# A nanobody against Trichinella ENY2

The surface this nanobody covers on Trichinella ENY2, a transcription and mRNA export factor, is mostly helical. It combines leucine, valine, isoleucine and tryptophan side chains with a few polar and charged groups.

Target sequence: MSNRITDNIEKRLIETGERERLTELLRSLLRSSNWAEKVREECLKIIQRDGIDGITVETVVTEILPTARRLVPESIKRQLLEQLQQFCEEETE

Starting nanobody (VHH): QVQLQESGGGLVQAGGSLRLSCAASGSTSGILFMGWYRQAPGKEREFVAGILSNGNLFYADSVKGRFTISRDNAKNTVYLQMNSLKPEDTAVYYCAVLVLDLDVGPPIRVSINQYWGQGTQVTVSS

Folding the sequences together gives this model.
Amino acid sequence: MSNRITDNIEKRLIETGERERLTELLRSLLRSSNWAEKVREECLKIIQRDGIDGITVETVVTEILPTARRLVPESIKRQLLEQLQQFCEEETE
Amino acid sequence: QVQLQESGGGLVQAGGSLRLSCAASGSTSGILFMGWYRQAPGKEREFVAGILSNGNLFYADSVKGRFTISRDNAKNTVYLQMNSLKPEDTAVYYCAVLVLDLDVGPPIRVSINQYWGQGTQVTVSS
Repeated sequence: MSNRITDNIEKRLIETGERERLTELLRSLLRSSNWAEKVREECLKIIQRDGIDGITVETVVTEILPTARRLVPESIKRQLLEQLQQFCEEETE
Repeated sequence: QVQLQESGGGLVQAGGSLRLSCAASGSTSGILFMGWYRQAPGKEREFVAGILSNGNLFYADSVKGRFTISRDNAKNTVYLQMNSLKPEDTAVYYCAVLVLDLDVGPPIRVSINQYWGQGTQVTVSS
């Protein structure tokens, strides 16, 4: 049941343009925050820890991706979740 | 995109000095690292010296005490002062920059892109 409802909601998000709108909102909120600066600081920590000779770009990217996702401010996550919940209520009635 | 312009190479006698510069332009806000690599004929490209955006410095063992890297943040330019040059320092020297790129599309994507200059020849004669 929930998978069919989730698939229908995702399709509706795309069809109505809401997915693109929420993506642009996320981009705007992250640009106005210090998120990118925090991710860069974590990258520098990895490079300093392992050194230039002991690390590859691929290794840094692999390690930093979960951290970059975790560093998204909770207030931004909450705002997006609230709008997504409102969309789901309007579409499922 | 980042564009790099190197200068300062040339021919010098052993024991002499040269100063290389590399200016970065374009989208420079994500720079993690600026540095120098070199490639001698018949050899693989090797790291020489670099500076992280937080100011931390790195040197290859073969150049420690002889080469000094520095940065002018206002100009996004790094310099390599090369003293006590030896014939084995003869190589094409390349400026390199690592840039963090964050894409916030679903899902969030992270990449690190490497940009290279065209290289400048350093020749040390005995």

Numbering is sequential along each chain, not by an antibody scheme. At the start, the binder's CDR1 and CDR2 lie along the target from R40 to I52, while its long CDR3 reaches from target T23 across W35 to the stretch from V57 to R69.

Every structure and every effect on binding described here is a model's prediction, not a measurement. Each round makes one replacement in the parent, the best binder design so far, and compares the result with that parent.

## Round 1: R109K

R109K, in CDR3, is predicted to be neutral. The arginine has no consistent contact with the target, and the lysine only grazes target L65, so the exchange keeps a positive charge at a position that seems to contribute little. Binder N56 also gains a hydrogen bond to target Q48, without evident benefit. The starting design remains the parent.

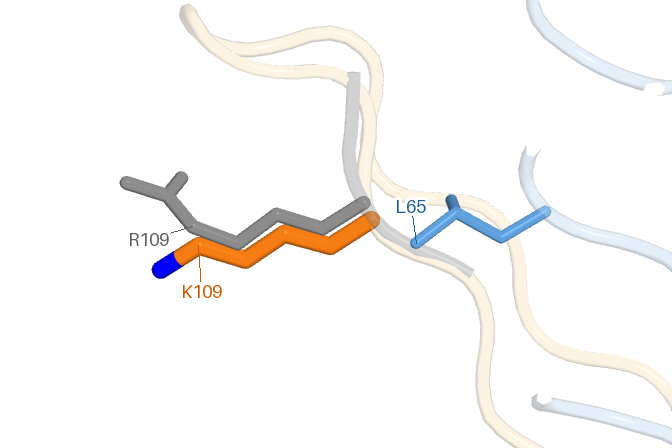
Close-up of R109K with target L65, showing the old side chain in gray, the new one in orange and the target in blue. These views use one predicted model apiece and draw its polar contacts as dashes; a bond that most other predictions lack is treated as absent in the text.

## Round 2: L102G

L102G, in CDR3, is predicted to diminish binding. The leucine rests against target W35, A36 and V39, whereas the glycine variant cannot be placed on the target with confidence. Removing the side chain probably uncovers this nonpolar patch and loosens the loop. L102 stays.

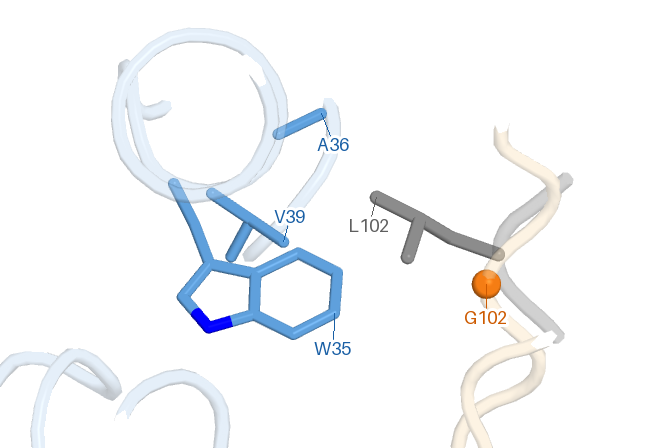
Close-up of L102G with target W35, A36 and V39.

## Round 3: I31L

With I31L, in CDR1, predicted binding is improved. The isoleucine only brushes target R40, while the leucine's backbone forms a hydrogen bond to it. Leucine branches farther from the main chain, which may let the loop settle more comfortably. Binder N56 again bonds to target Q48, but that also happens in the neutral first round, making it a weak explanation. L31 is carried forward.

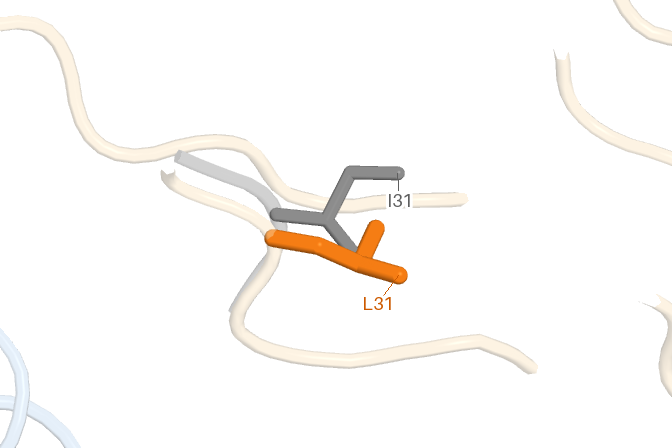
Close-up of I31L, with no target residue near enough to be drawn.

## Round 4: P107A

The predicted effect of P107A, in CDR3, is positive. The proline makes marginal contact with target R69, and the alanine has no persistent contact. Nearby, however, the backbone of binder V104 gains a hydrogen bond to target R27. Proline's ring restricts the main chain, so removing it plausibly lets the neighboring residues fit better. A107 joins L31 in the parent.

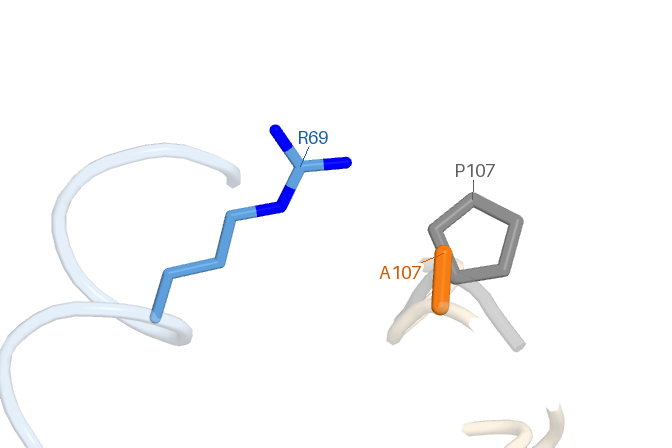
Close-up of P107A with target R69.

## Round 5: I108K

I108K, in CDR3, is predicted to be deleterious. The isoleucine lies against target W35 and R69, with a backbone hydrogen bond to R69, and the lysine holds none of these contacts. A positive charge is probably ill suited to a site between an aromatic ring and an arginine.

Binder D103 gains a salt bridge with target R27 and framework F47 reaches target D53, while binder S53 loses contact with target L44. The gains apparently do not compensate, and I108 is kept.

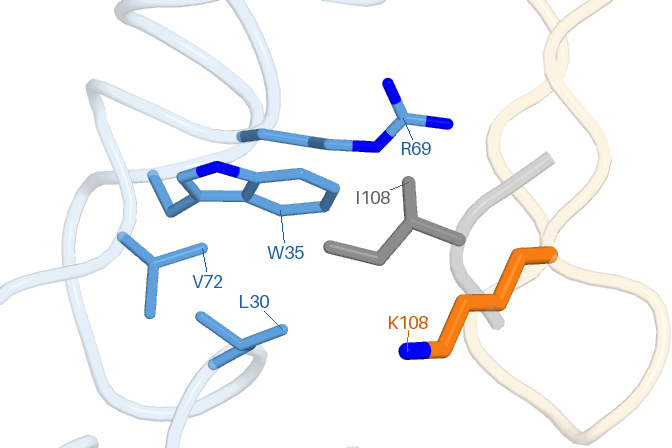
Close-up of I108K with target L30, W35, R69 and V72.

## Round 6: A107V

After A107V, predicted binding is essentially unchanged. Neither side chain at this CDR3 position engages the target consistently. This fits the idea that the benefit in round 4 comes from losing proline, more than from anything particular to alanine. The parent keeps A107.

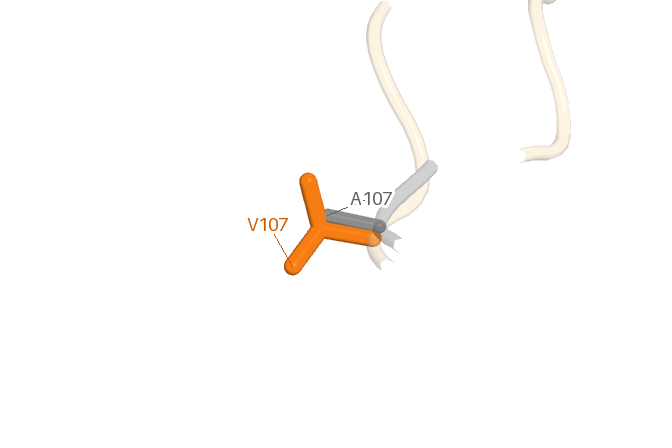
Close-up of A107V, with no target residue within drawing range.

## Round 7: L31I

L31I, which restores the original CDR1 residue, is predicted to diminish binding. The backbone hydrogen bond to target R40 gives way to a glancing contact. Binder S53 also loses its packing against target L44, and binder N56 its packing against target Q48. The preference for leucine therefore holds with A107 present, and L31 stays.

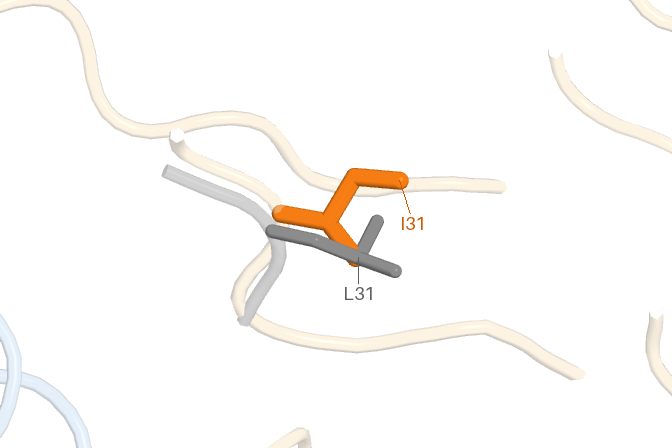
Close-up of L31I, with no target residue close enough to appear.

## Round 8: L100R

For L100R, in CDR3, the predicted effect is negative. The leucine sits against target V39, R40 and C43. The arginine keeps C43 and forms a hydrogen bond to the backbone of target A36, but it brings its positive charge close to target R40. Repulsion and the loss of nonpolar packing are likely costs.

CDR2 also loosens, as binder L52, S53 and N56 lose interactions with target I47, L44 and Q48, respectively. New contacts from binder F47 to target D53 and from binder L98 to target I55 do not appear to offset this. L100 is retained.

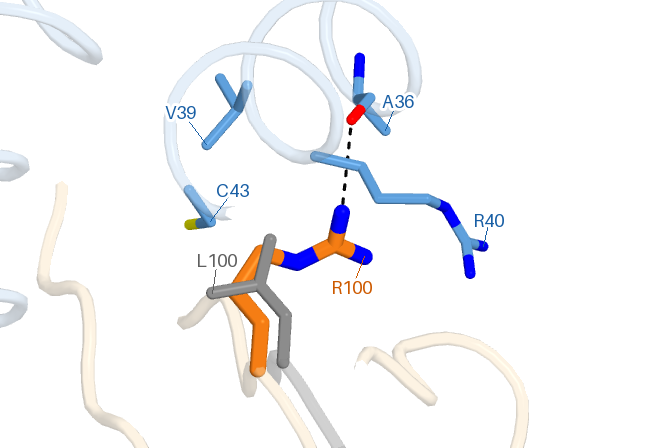
Close-up of L100R with target A36, V39, R40 and C43.

## Round 9: L32N

L32N, in CDR1, is predicted to be strongly deleterious. The leucine covers target C43, L44 and I47, and with asparagine no reliable binding arrangement emerges. The two residues are broadly similar in shape, so polarity is the likely problem: an amide finds few hydrogen-bond partners on this hydrophobic helix face. The parent keeps L32.

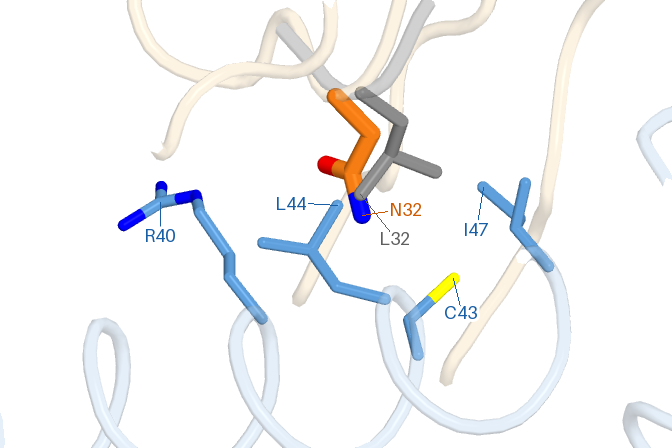
Close-up of L32N with target R40, C43, L44 and I47.

## Round 10: L52F

With L52F, in CDR2, predicted binding is greatly reduced. The leucine fits against target L44, I47 and Q48, but the position of the phenylalanine variant on the target is uncertain. Since both side chains are hydrophobic, the larger, rigid ring is presumably a poor match for the space. L52 stays.

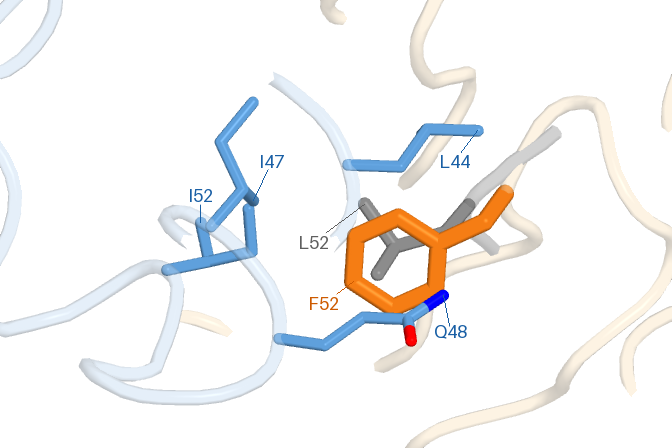
Close-up of L52F with target L44, I47, Q48 and I52.

## Round 11: V104F

V104F, in CDR3, is predicted to diminish binding sharply. The valine nestles among target L26, R27, L30 and W35, and its backbone bonds to R27. The phenylalanine variant yields no dependable model of the complex, so its contacts cannot be read. A site that already surrounds a valine may have no room for an aromatic ring. V104 is kept.

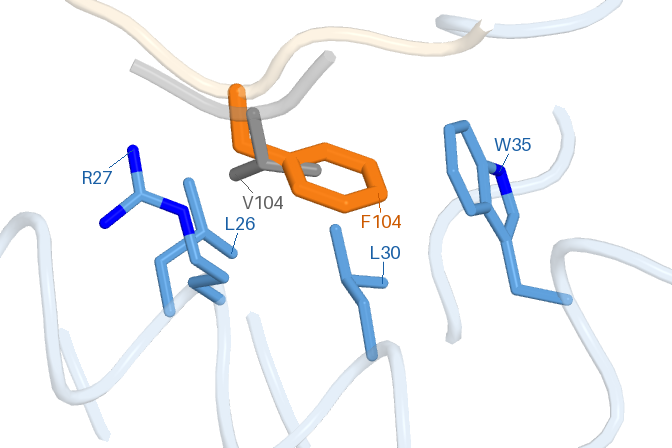
Close-up of V104F with target L26, R27, L30 and W35.

## Round 12: I112H

The predicted effect of I112H, in CDR3, is strongly negative. The isoleucine meets a valine cluster on the target, V57, V60 and V61, whereas the histidine variant has no well-defined placement. A flat, polar imidazole is probably a poor substitute for a branched hydrocarbon against this surface. I112 remains.

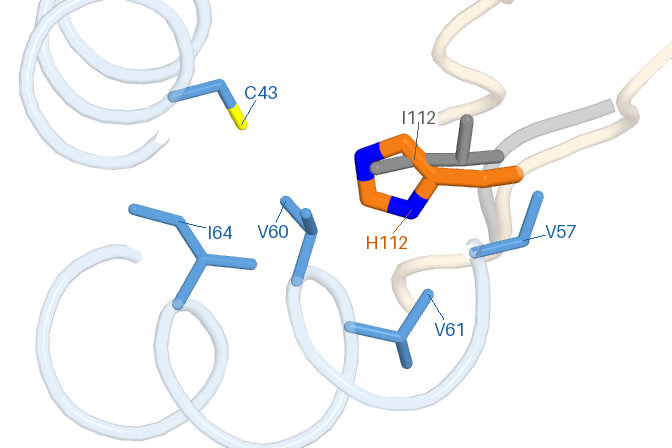
Close-up of I112H with target C43, V57, V60, V61 and I64.

## Round 13: V110I

After V110I, in CDR3, predicted binding is markedly reduced. The valine contacts target I64 and L65, and the isoleucine keeps both while adding V61, so the contacts do not explain the loss. The extra methyl group may crowd a snug site. Touching more of the target is no guarantee of a better fit, and the parent keeps V110.

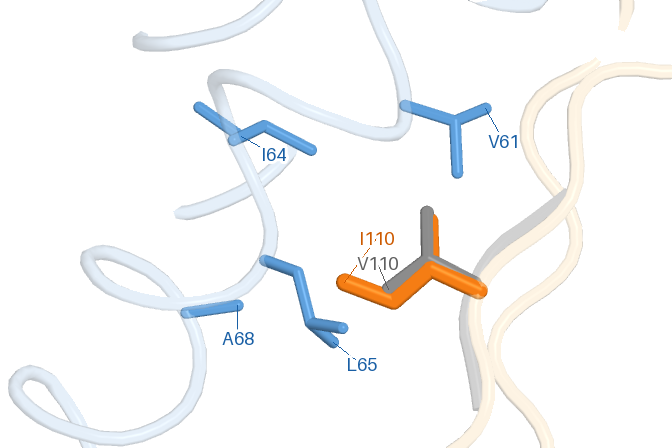
Close-up of V110I with target V61, I64, L65 and A68.

## Round 14: N113Y

N113Y, in CDR3, is predicted to boost binding. Neither residue has a lasting contact with the target. Framework F47 gains contact with target D53 and binder S53 loses target L44, but the same shifts accompany the unfavorable rounds 5 and 8, so they do not account for the gain. The tyrosine may act indirectly, perhaps by steadying the loop. Y113 enters the parent alongside L31 and A107.

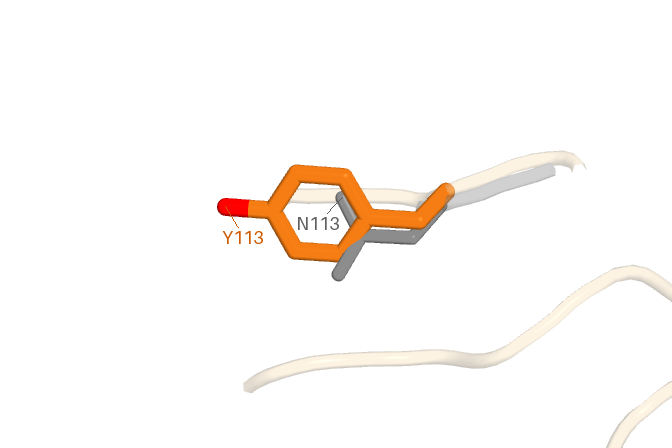
Close-up of N113Y, with no target residue near enough to be shown.

## Round 15: S111Y

S111Y, in CDR3, is predicted to be deleterious. Serine and tyrosine both just skim target V61, and the contacts offer no clear cause. The position lies between binder V110 and I112, so a bulky ring could disturb how they sit on the target. S111 is retained.

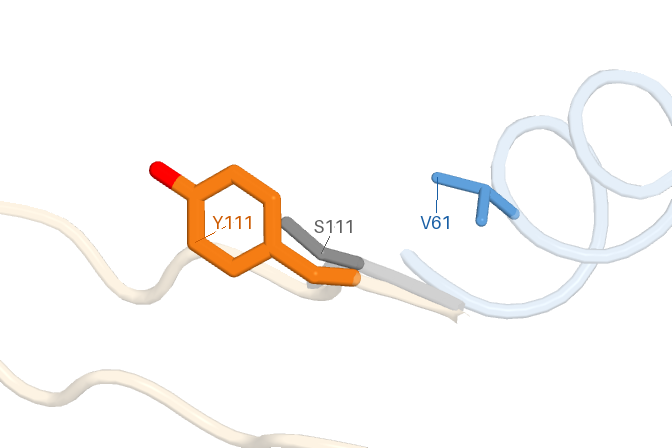
Close-up of S111Y with target V61.

## Round 16: R109K

R109K, now made in a parent carrying L31, A107 and Y113, leaves predicted binding about the same. Neither side chain at this CDR3 position makes regular contact with the target. As in round 1, the two basic residues seem interchangeable here, and R109 stays.

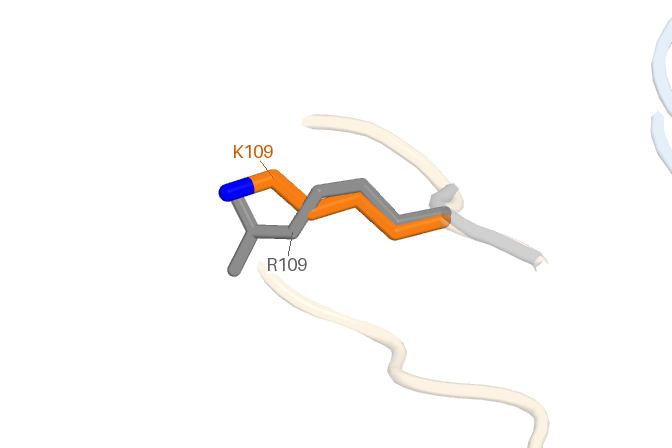
Close-up of R109K, with no target residue lying close enough to draw.

## Round 17: L52K

For L52K, in CDR2, the predicted effect is negative and large. The lysine still lies along target L44 and I47 and forms hydrogen bonds to their backbone, but it gives up the leucine's contact with target Q48. Binder F47 loses target I52 and D53, and binder N56 no longer packs against Q48, while binder L98 and I112 pick up target I52 and I55, respectively.

The interface seems to shift around a charge that is costly to bury. Together with round 10, this suggests that the site needs both leucine's shape and its nonpolar character. L52 is kept.

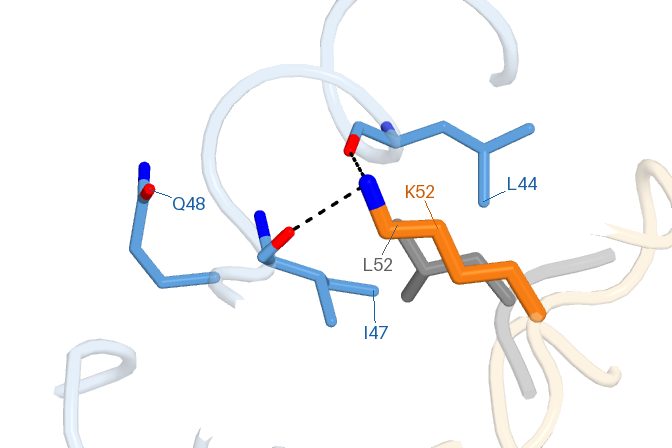
Close-up of L52K with target L44, I47 and Q48.

## Round 18: L31G

L31G, in CDR1, is predicted to diminish binding severely. The backbone hydrogen bond to target R40 survives, and the only contact lost is the packing of binder N56 against target Q48. That hydrogen bond alone therefore cannot explain the preference for leucine. Its side chain may support the shape of CDR1, which glycine would leave too flexible and isoleucine would set slightly differently. L31 stays.

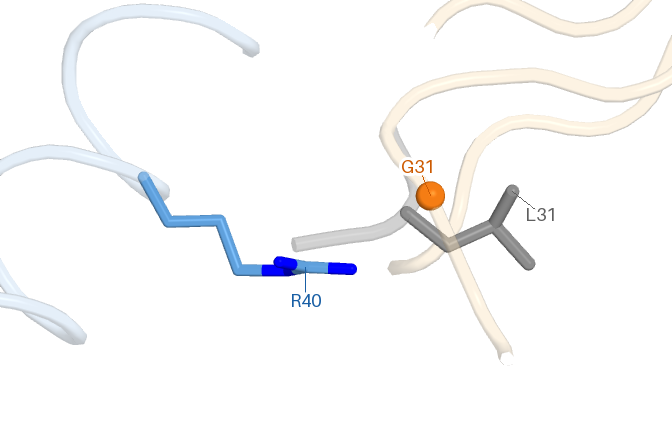
Close-up of L31G with target R40.

## Round 19: S53N

With S53N, in CDR2, predicted binding is reduced. The serine forms a hydrogen bond to target R40, while the asparagine leans against target L44 instead. The backbone of binder S29 picks up a bond to R40, but binder L32 loses contact with target C43. The short hydroxyl side chain probably reaches R40 without disturbing the packing nearby, and S53 is retained.

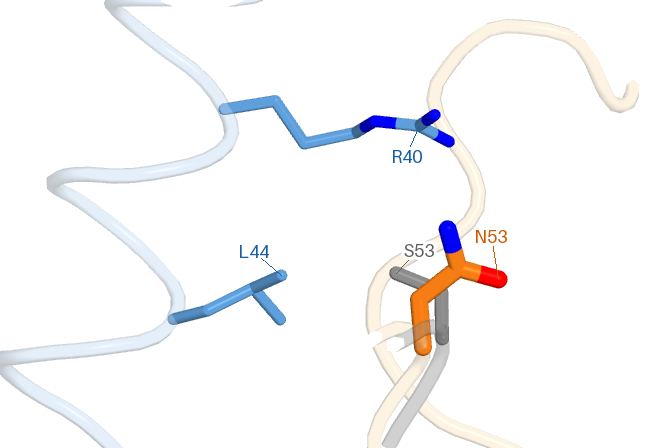
Close-up of S53N with target R40 and L44.

## The resulting design

The best design carries I31L, P107A and N113Y. Its predicted binding is much improved over the start, although the modelled interface is only moderately confident.

Final sequence: QVQLQESGGGLVQAGGSLRLSCAASGSTSGLLFMGWYRQAPGKEREFVAGILSNGNLFYADSVKGRFTISRDNAKNTVYLQMNSLKPEDTAVYYCAVLVLDLDVGPAIRVSIYQYWGQGTQVTVSS

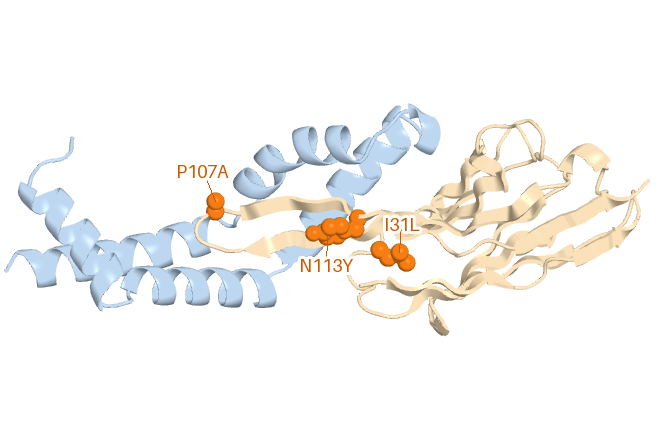
The whole final complex, with the target in pale blue, the binder in pale orange and the side chains that differ from the start as orange spheres.

## What this target wants from a binder

The predictions favor closely fitted aliphatic side chains across the target's helices. Binder L32 and L52 cover the face around target L44 and I47, while L100 and L102 cover the stretch from target W35 to C43. Binder V104 sits among target L26, R27, L30 and W35, and I108 lies against target W35 and R69. Binder V110 and I112 span the nonpolar patch from target V57 to L65. Binder F33, F47 and F58 gather around target I52, though their importance is untested.

The modelled polar contacts are hydrogen bonds from the binder's backbone at 31, 104 and 108 to target R40, R27 and R69, respectively, along with binder S53 to target R40 and binder N56 to target Q48. Serine is favored over asparagine at 53.

The predicted gains all come from binder positions with little direct side-chain packing on the target, and may reflect loop shape: leucine at 31, alanine or valine in place of proline at 107, and tyrosine at 113. Position 109 accepts either arginine or lysine.

Within the binder, the predictions argue against positive charge at 52, 100 or 108, polar side chains at 32 or 112, and glycine at 31 or 102. They also disfavor aromatic rings at 52, 104 or 111, and even the small enlargement from valine to isoleucine at 110.